User: The target is an ArsR family transcriptional regulator from Haloarcula.

Target sequence: MSEDPQSSEIYALLDDKYARAILTATDTTAKSAKELSDECDASLPTIYRRTERLIDCGLLEEQTKFEEEGHHHSVYKARLRRLTIELENNELKIDIEERPAEKMADRFTNIWGEL

Starting antibody Fv, numbered sequentially along each chain: VH: EVQLVESGGGLVQPGGSLRLSCAASGFTLSGYNMHWVRQAPGKGLEWVASIISGFGATSYADSVKGRFTISADTSKNTAYLQMNSLRAEDTAVYYCARDDSRIEPDGGIVSIKPIDYWGQGTLVTVSS VL: DIQMTQSPSSLSASVGDRVTITCRASQSIIRYLAWYQQKPGKAPKLLIYSATSLQSGVPSRFSGSRSGTDFTLTISSLQPEDFATYYCQQYRSFLLTFGQGTKVEIK

Modelled complex:
């Protein structure tokens, strides 16, 4: 089976328990590496290795949080809303859909209106 | 047709002051981060200062800390660089630039985006 | 601070040549690297962002690549209008830093 390198990395990250934990922990709230280290029971280097890979393939977004007196640090938030995998022309094709906050409200409204 | 137009450059003696302006058009300043980047004659690009529009957080290169102040007036759609205690090594073309970093409404959280537009620059010459 | 080391400082090439410019970060910047083109007397122009993403309106002969902390700008077939100085720039850190620049001269 032939896959492009980015698709192979996405599959590997979704199979990784720390990568999945990071995605779930950052679904609604951006979190620091320290917070993720505590929540995932993982070392900071372990968290950084996964966050870098997740950012590289578009599943996670790095942001800067500013504190009082000009202090700042990185926080991470999941970009993944939906991953669609299609088998077409003897290839698996992956499409990543990003979720904005307003889309959650619109999405619940749409489900309700269809009932 | 995003445009950034710098002004306020000129010749000034060491120890003097200048205020640079960057008039923005084609977009509303409050939604963007603004930067000043300078280029000494025949040299490379050097970042000088940034301001997170709307939030007001600022940052400066070590070479200008305490002497330069970046600010923005969103009602005039204009960014500023106040330059005090000027030195010969501050001689450069000063560019205004923006990036499309978004500020979350309630937390001081800013996305990480590249500079996408530059002004044409204004020359500052510091000499006796 | 994150330092960006760019090489070569200058190069000469003919129209049609493949040109490669490299940039190394002193620490991880993931993919937060931009490439700018600056023609004499003009402001810089964004070519590549996120290490490999082509900015809208930039010709496809320009491409970017990354290996760890090493980044490469490639011009697949040099054109006369590509005479310029090229800068890499990291934007992962709040304290932005540029490479020293690479002057590309056309023979």

Expert: The structures and outcomes here are predicted rather than measured, so real binding may differ.

User: The first design swaps VL Ile30, which rests against target Glu52, Ile55 and Asp56. What does I30E do to the strength of the complex?

Expert: It is predicted to weaken it greatly. No reliable pose emerges, so the new contacts are unknown. Glutamate probably gives up nonpolar contact with target Ile55 while adding negative charge beside two acidic residues on the same helix.

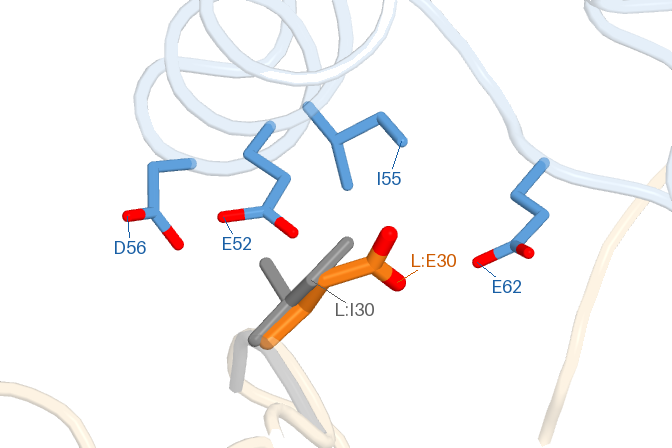
VL I30E is overlaid on the earlier pose, with the old side chain gray, the new one orange, and target Glu52, Ile55 and Asp56 blue. Here and below, any dashes link polar atoms that lie close in one sampled model; the text counts only contacts that most of the models share.

User: VH Ile109, in CDR-H3, lies against target Gln63, Lys65 and Val75. Could I109R give the binder a tighter hold?

Expert: No, the predicted hold is far looser, with no dependable placement of the antibody. A long, positive side chain may be a poor match for a strand surface that includes target Lys65.

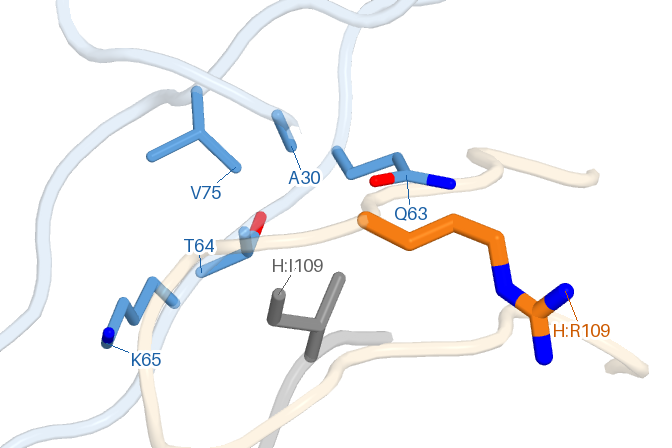
VH I109R is overlaid on the earlier pose beside target Gln63, Lys65 and Val75.

User: VH Ile112 touches target Glu62 and Gln63. Is the I112K variant a stronger binder than the running best?

Expert: Yes, it is predicted to be stronger, and it becomes the running best. In a shifted pose, lysine forms a salt bridge with target Glu62 and a hydrogen bond to Thr64, while VL Arg31 gains contact with target Ile55. Lysine likely suits this spot because its carbon stem preserves packing and its charged tip complements the acid.

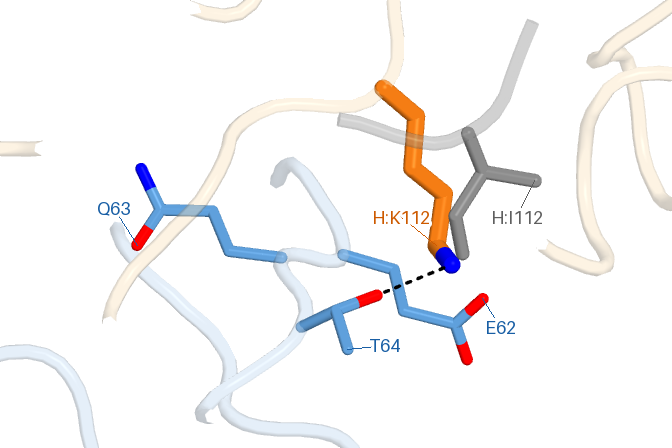
VH I112K is shown with target Glu62, Gln63 and Thr64.

User: VL Arg31 now contacts target Ile55 and Asp56, and hydrogen-bonds to the latter's backbone. Could R31I boost affinity?

Expert: Yes, a large boost is predicted, and the swap is carried forward. The pose adjusts, and isoleucine touches the same two residues without the hydrogen bond. A compact, nonpolar side chain may sit better against target Ile55, though the contacts alone don't explain so large a gain.

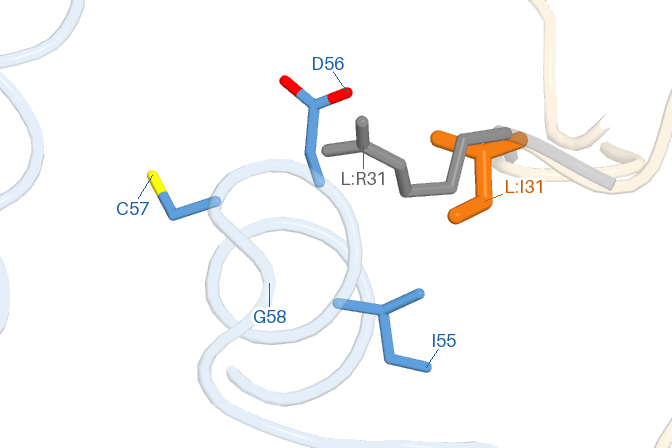
VL R31I is shown with target Ile55 and Asp56.

User: VH Ile109 currently meets target Gln63 and Lys65, and VL Phe94, in CDR-L3, meets target Phe66. What's the verdict on VH I109V with VL F94P?

Expert: Neutral. Predicted binding is about the same, so the running best stands. As the pose moves, valine adds target Val75 and proline adds target His72, but VH Phe55 loses target Phe66. These changes may offset one another.

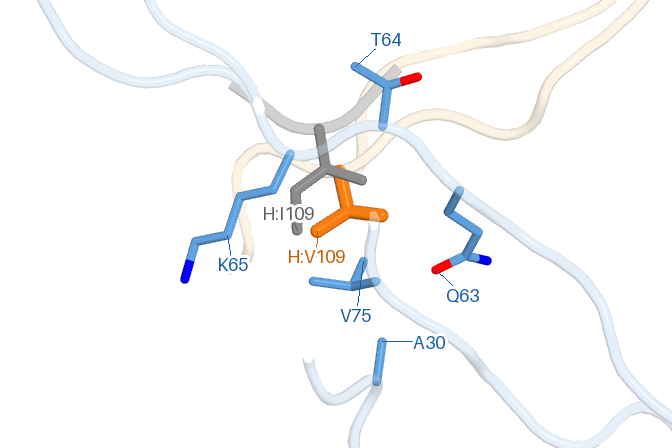
VH I109V is shown with target Gln63, Lys65 and Val75.

User: VL Tyr32 lies against target Ile55 and Glu62, with a hydrogen bond to the Glu62 backbone. What does Y32R do to the strength of the complex?

Expert: It weakens it sharply in the prediction, leaving no trustworthy pose. Tyrosine probably supplies a flat packing surface and a precisely placed hydrogen bond, which flexible arginine cannot replace even with an acid nearby.

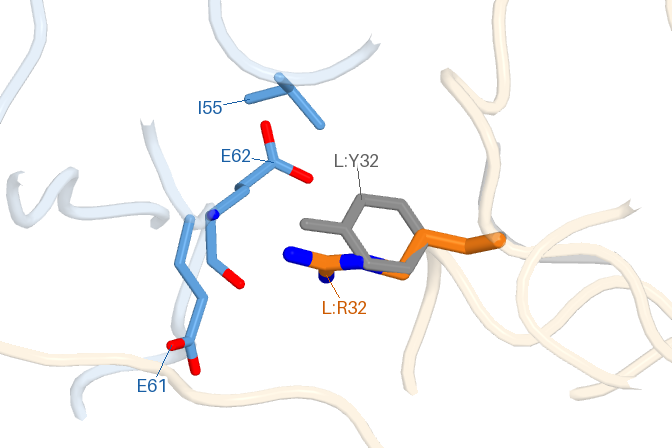
VL Y32R is overlaid on the earlier pose beside target Ile55, Glu61 and Glu62.

User: VL Arg92 forms a salt bridge with target Glu62. Could R92A tighten the binder's hold?

Expert: No, a much looser hold is expected, and the binding geometry becomes uncertain. Alanine has neither the reach nor the charge for that salt bridge, which suggests the pairing is an important anchor.

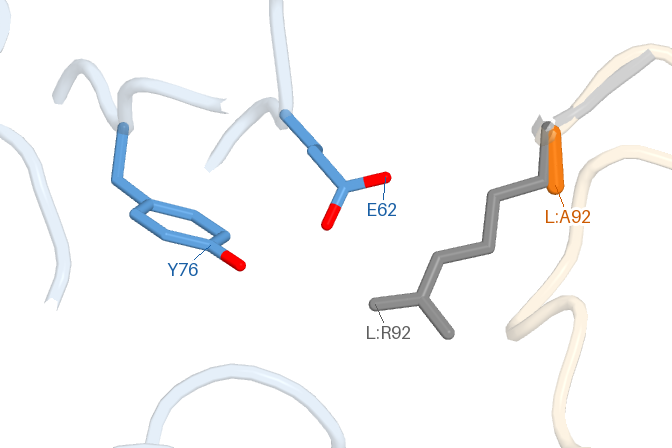
VL R92A is overlaid on the earlier pose beside target Glu62 and Tyr76.

User: VH Gly107 only grazes target Lys65 and Phe66, while VL Phe94 rests on target Phe66. Is a design with VH G107N and VL F94P a stronger binder than the running best?

Expert: Yes, it is modelled as stronger, and both swaps are kept. Asparagine just brushes target Lys65, and proline contacts target Phe66 and His72. The pose changes, bringing VH Pro105 against target Ile111 and Trp112. That added nonpolar contact may account for the gain, but neither swap can be credited alone.

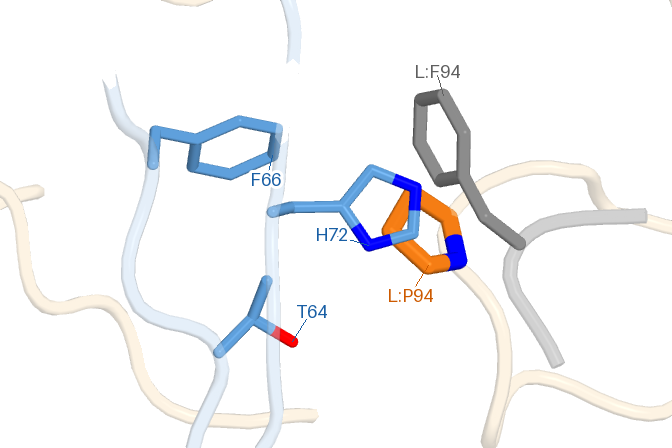
VL F94P is shown with target Thr64, Phe66 and His72.

User: VH Lys112 pairs with target Glu62, touches Gln63 and hydrogen-bonds to Thr64. Could K112Y boost affinity?

Expert: No, it is predicted to reduce binding. Tyrosine touches all three and hydrogen-bonds to target Glu62 and Thr64, but cannot make the salt bridge. Elsewhere, VH Asp106 gains a salt bridge with target Arg107, while VH Pro105 leaves target Trp112 and VL Arg92 loses packing against target Glu62. A neutral hydrogen bond seems a poor substitute for the charge pair at this position.

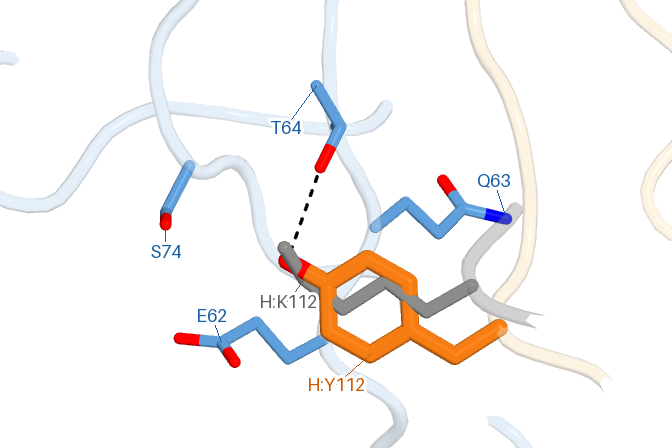
VH K112Y is shown with target Glu62, Gln63 and Thr64.

User: VH Pro105 sits against target Ile111 and Trp112, and VL Ile30 against target Glu52 and Ile55. What's the verdict on VH P105F with VL I30W?

Expert: Unfavourable, with much weaker predicted binding. Phenylalanine finds no stable contact, while tryptophan keeps the old partners and adds target Glu62 and Tyr76. In the altered pose, VH Arg102 reaches target Lys103, but VL Tyr32 loses target Ile55 and VL Ser28 loses its hydrogen bond to target Glu52. The added bulk may disturb neighbouring contacts, though either swap could be responsible.

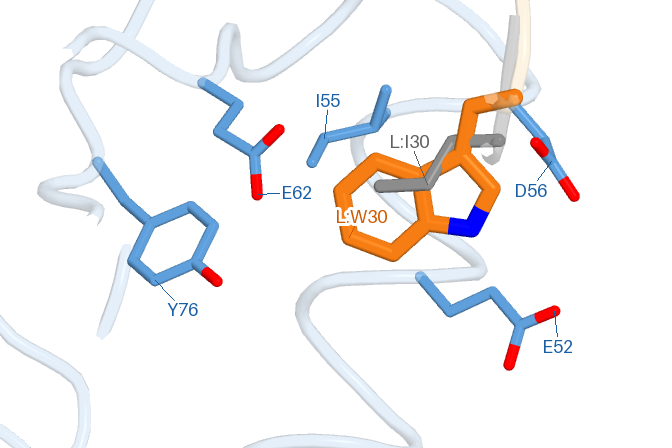
VL I30W is shown with target Glu52, Ile55, Glu62 and Tyr76.

User: VH Ile109 covers target Gln63, Lys65 and Val75, and VL Arg92 pairs with target Glu62. What do VH I109Q and VL R92H together do to the strength of the complex?

Expert: They are predicted to weaken it greatly. Glutamine hydrogen-bonds to target Gln63 and still touches the other two, while histidine contacts and hydrogen-bonds to target Glu62. VL Arg66 gains a salt bridge with target Glu52 as VL Ser28 loses its bond there. Target Glu62, however, loses its salt bridges to both VL position 92 and VH Lys112. That is a plausible cause, although the swaps' effects cannot be separated.

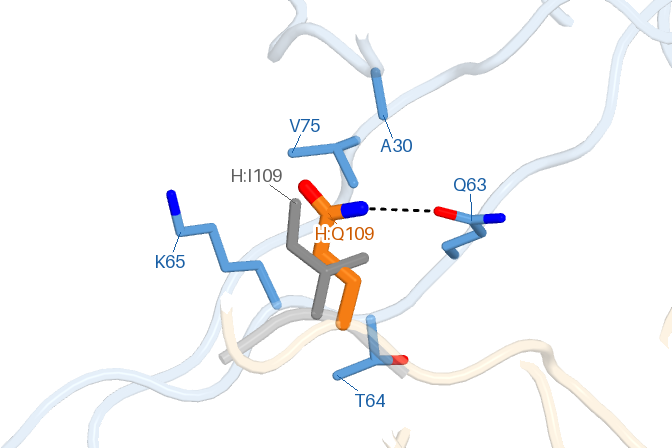
VH I109Q is shown with target Gln63, Lys65 and Val75.

User: VL Pro94 touches target Phe66 and His72. Could P94T give a tighter hold?

Expert: No, the computed hold stays similar, so proline remains. Threonine touches and hydrogen-bonds to target His72 but gives up Phe66, and VL Ser28 loses its bond to target Glu52. The exchange appears roughly even, suggesting that proline is not essential here.

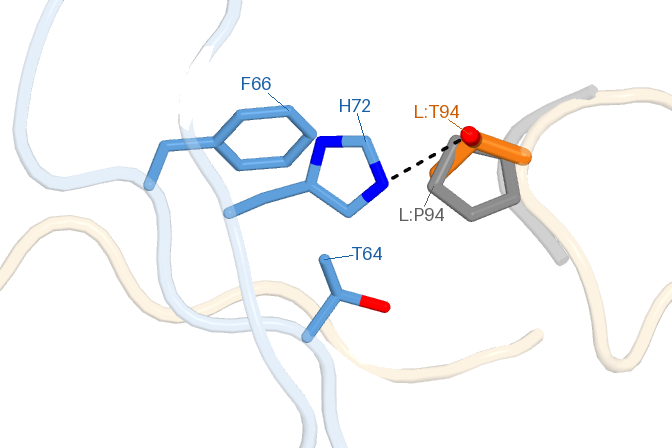
VL P94T is shown with target Phe66 and His72.

User: VH Ile109 still lies against target Gln63, Lys65 and Val75. Made on the present running best, is the I109R variant a stronger binder?

Expert: No, it is predicted to be weaker. This time there is a pose to inspect: arginine touches target Ala30, Lys65 and Val75 and hydrogen-bonds to Gln63. The binder shifts, however, and VH Pro105 loses target Ile111 and Trp112. Fitting arginine beside target Lys65 may cost the loop its packing elsewhere.

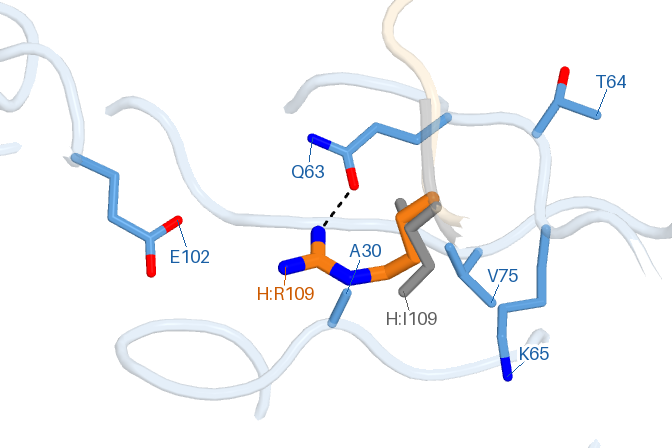
VH I109R is shown with target Ala30, Gln63, Lys65 and Val75.

User: VH Arg102 only skims target Ala105, Phe108 and Trp112, while VH Lys112 engages target Glu62, Gln63 and Thr64. Could VH R102W with VH K112Y boost affinity?

Expert: No, binding is expected to fall. Tryptophan settles against target Met104 and Ala105. Tyrosine retains lysine's neighbours and the hydrogen bond to target Thr64, but not the salt bridge. VL Arg66 gains a salt bridge with target Glu52, and VL Arg92 again loses packing against target Glu62. Since K112Y alone also lowers predicted binding, it may explain the drop, leaving the effect of R102W unclear.

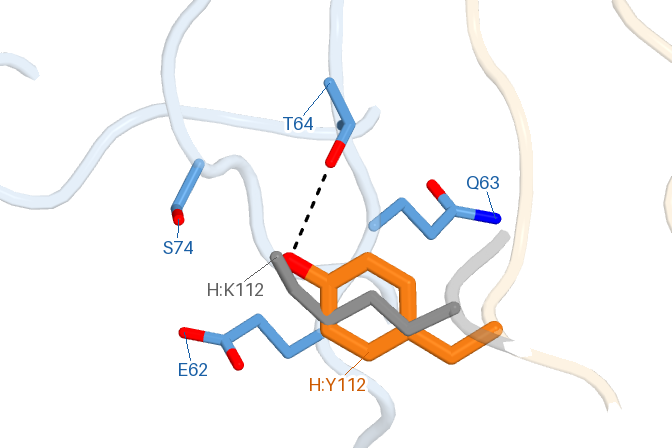
VH K112Y is shown with target Glu62, Gln63, Thr64 and Ser74.

User: Which design is best overall, and what does this target want from a binder?

Expert: The best carries VH G107N and I112K with VL R31I and F94P. Its predicted binding is far better than the starting design's, and its interface is modelled with confidence.

Final sequence: VH: EVQLVESGGGLVQPGGSLRLSCAASGFTLSGYNMHWVRQAPGKGLEWVASIISGFGATSYADSVKGRFTISADTSKNTAYLQMNSLRAEDTAVYYCARDDSRIEPDNGIVSKKPIDYWGQGTLVTVSS VL: DIQMTQSPSSLSASVGDRVTITCRASQSIIIYLAWYQQKPGKAPKLLIYSATSLQSGVPSRFSGSRSGTDFTLTISSLQPEDFATYYCQQYRSPLLTFGQGTKVEIK

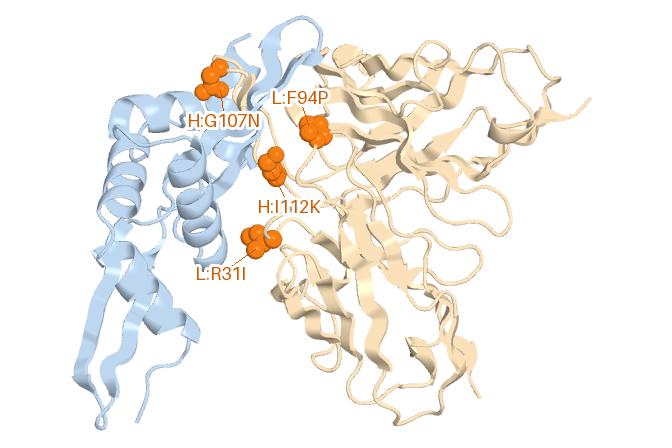
The whole final complex is shown with the target pale blue, the binder pale orange, and side chains that differ from the start as orange spheres.

The predictions favour positive side chains at VH Lys112 and VL Arg92, both paired with target Glu62. Around target Ile55, they favour compact nonpolar residues at VL Ile30 and Ile31, along with the ring and hydrogen bond of VL Tyr32.

Along the target's strand, VH Gly108 and Val110 make backbone hydrogen bonds to target Phe66 and Thr64, and a branched nonpolar residue suits VH position 109 between them. VH Ile52, Phe55 and Ala57 gather around target Phe66, while VH Ile103 and Pro105 meet target Trp112, though no design isolates their contributions. VL position 94 accepts proline or threonine about equally.

The predictions argue against an acid at VL position 30, arginine at VL positions 31 and 32 or VH position 109, and removing either positive partner of target Glu62. Large aromatics at VL position 30 and VH position 105 also fare poorly together. Extra contacts at one position are not enough if they come at the expense of these charge pairs or the surrounding packing.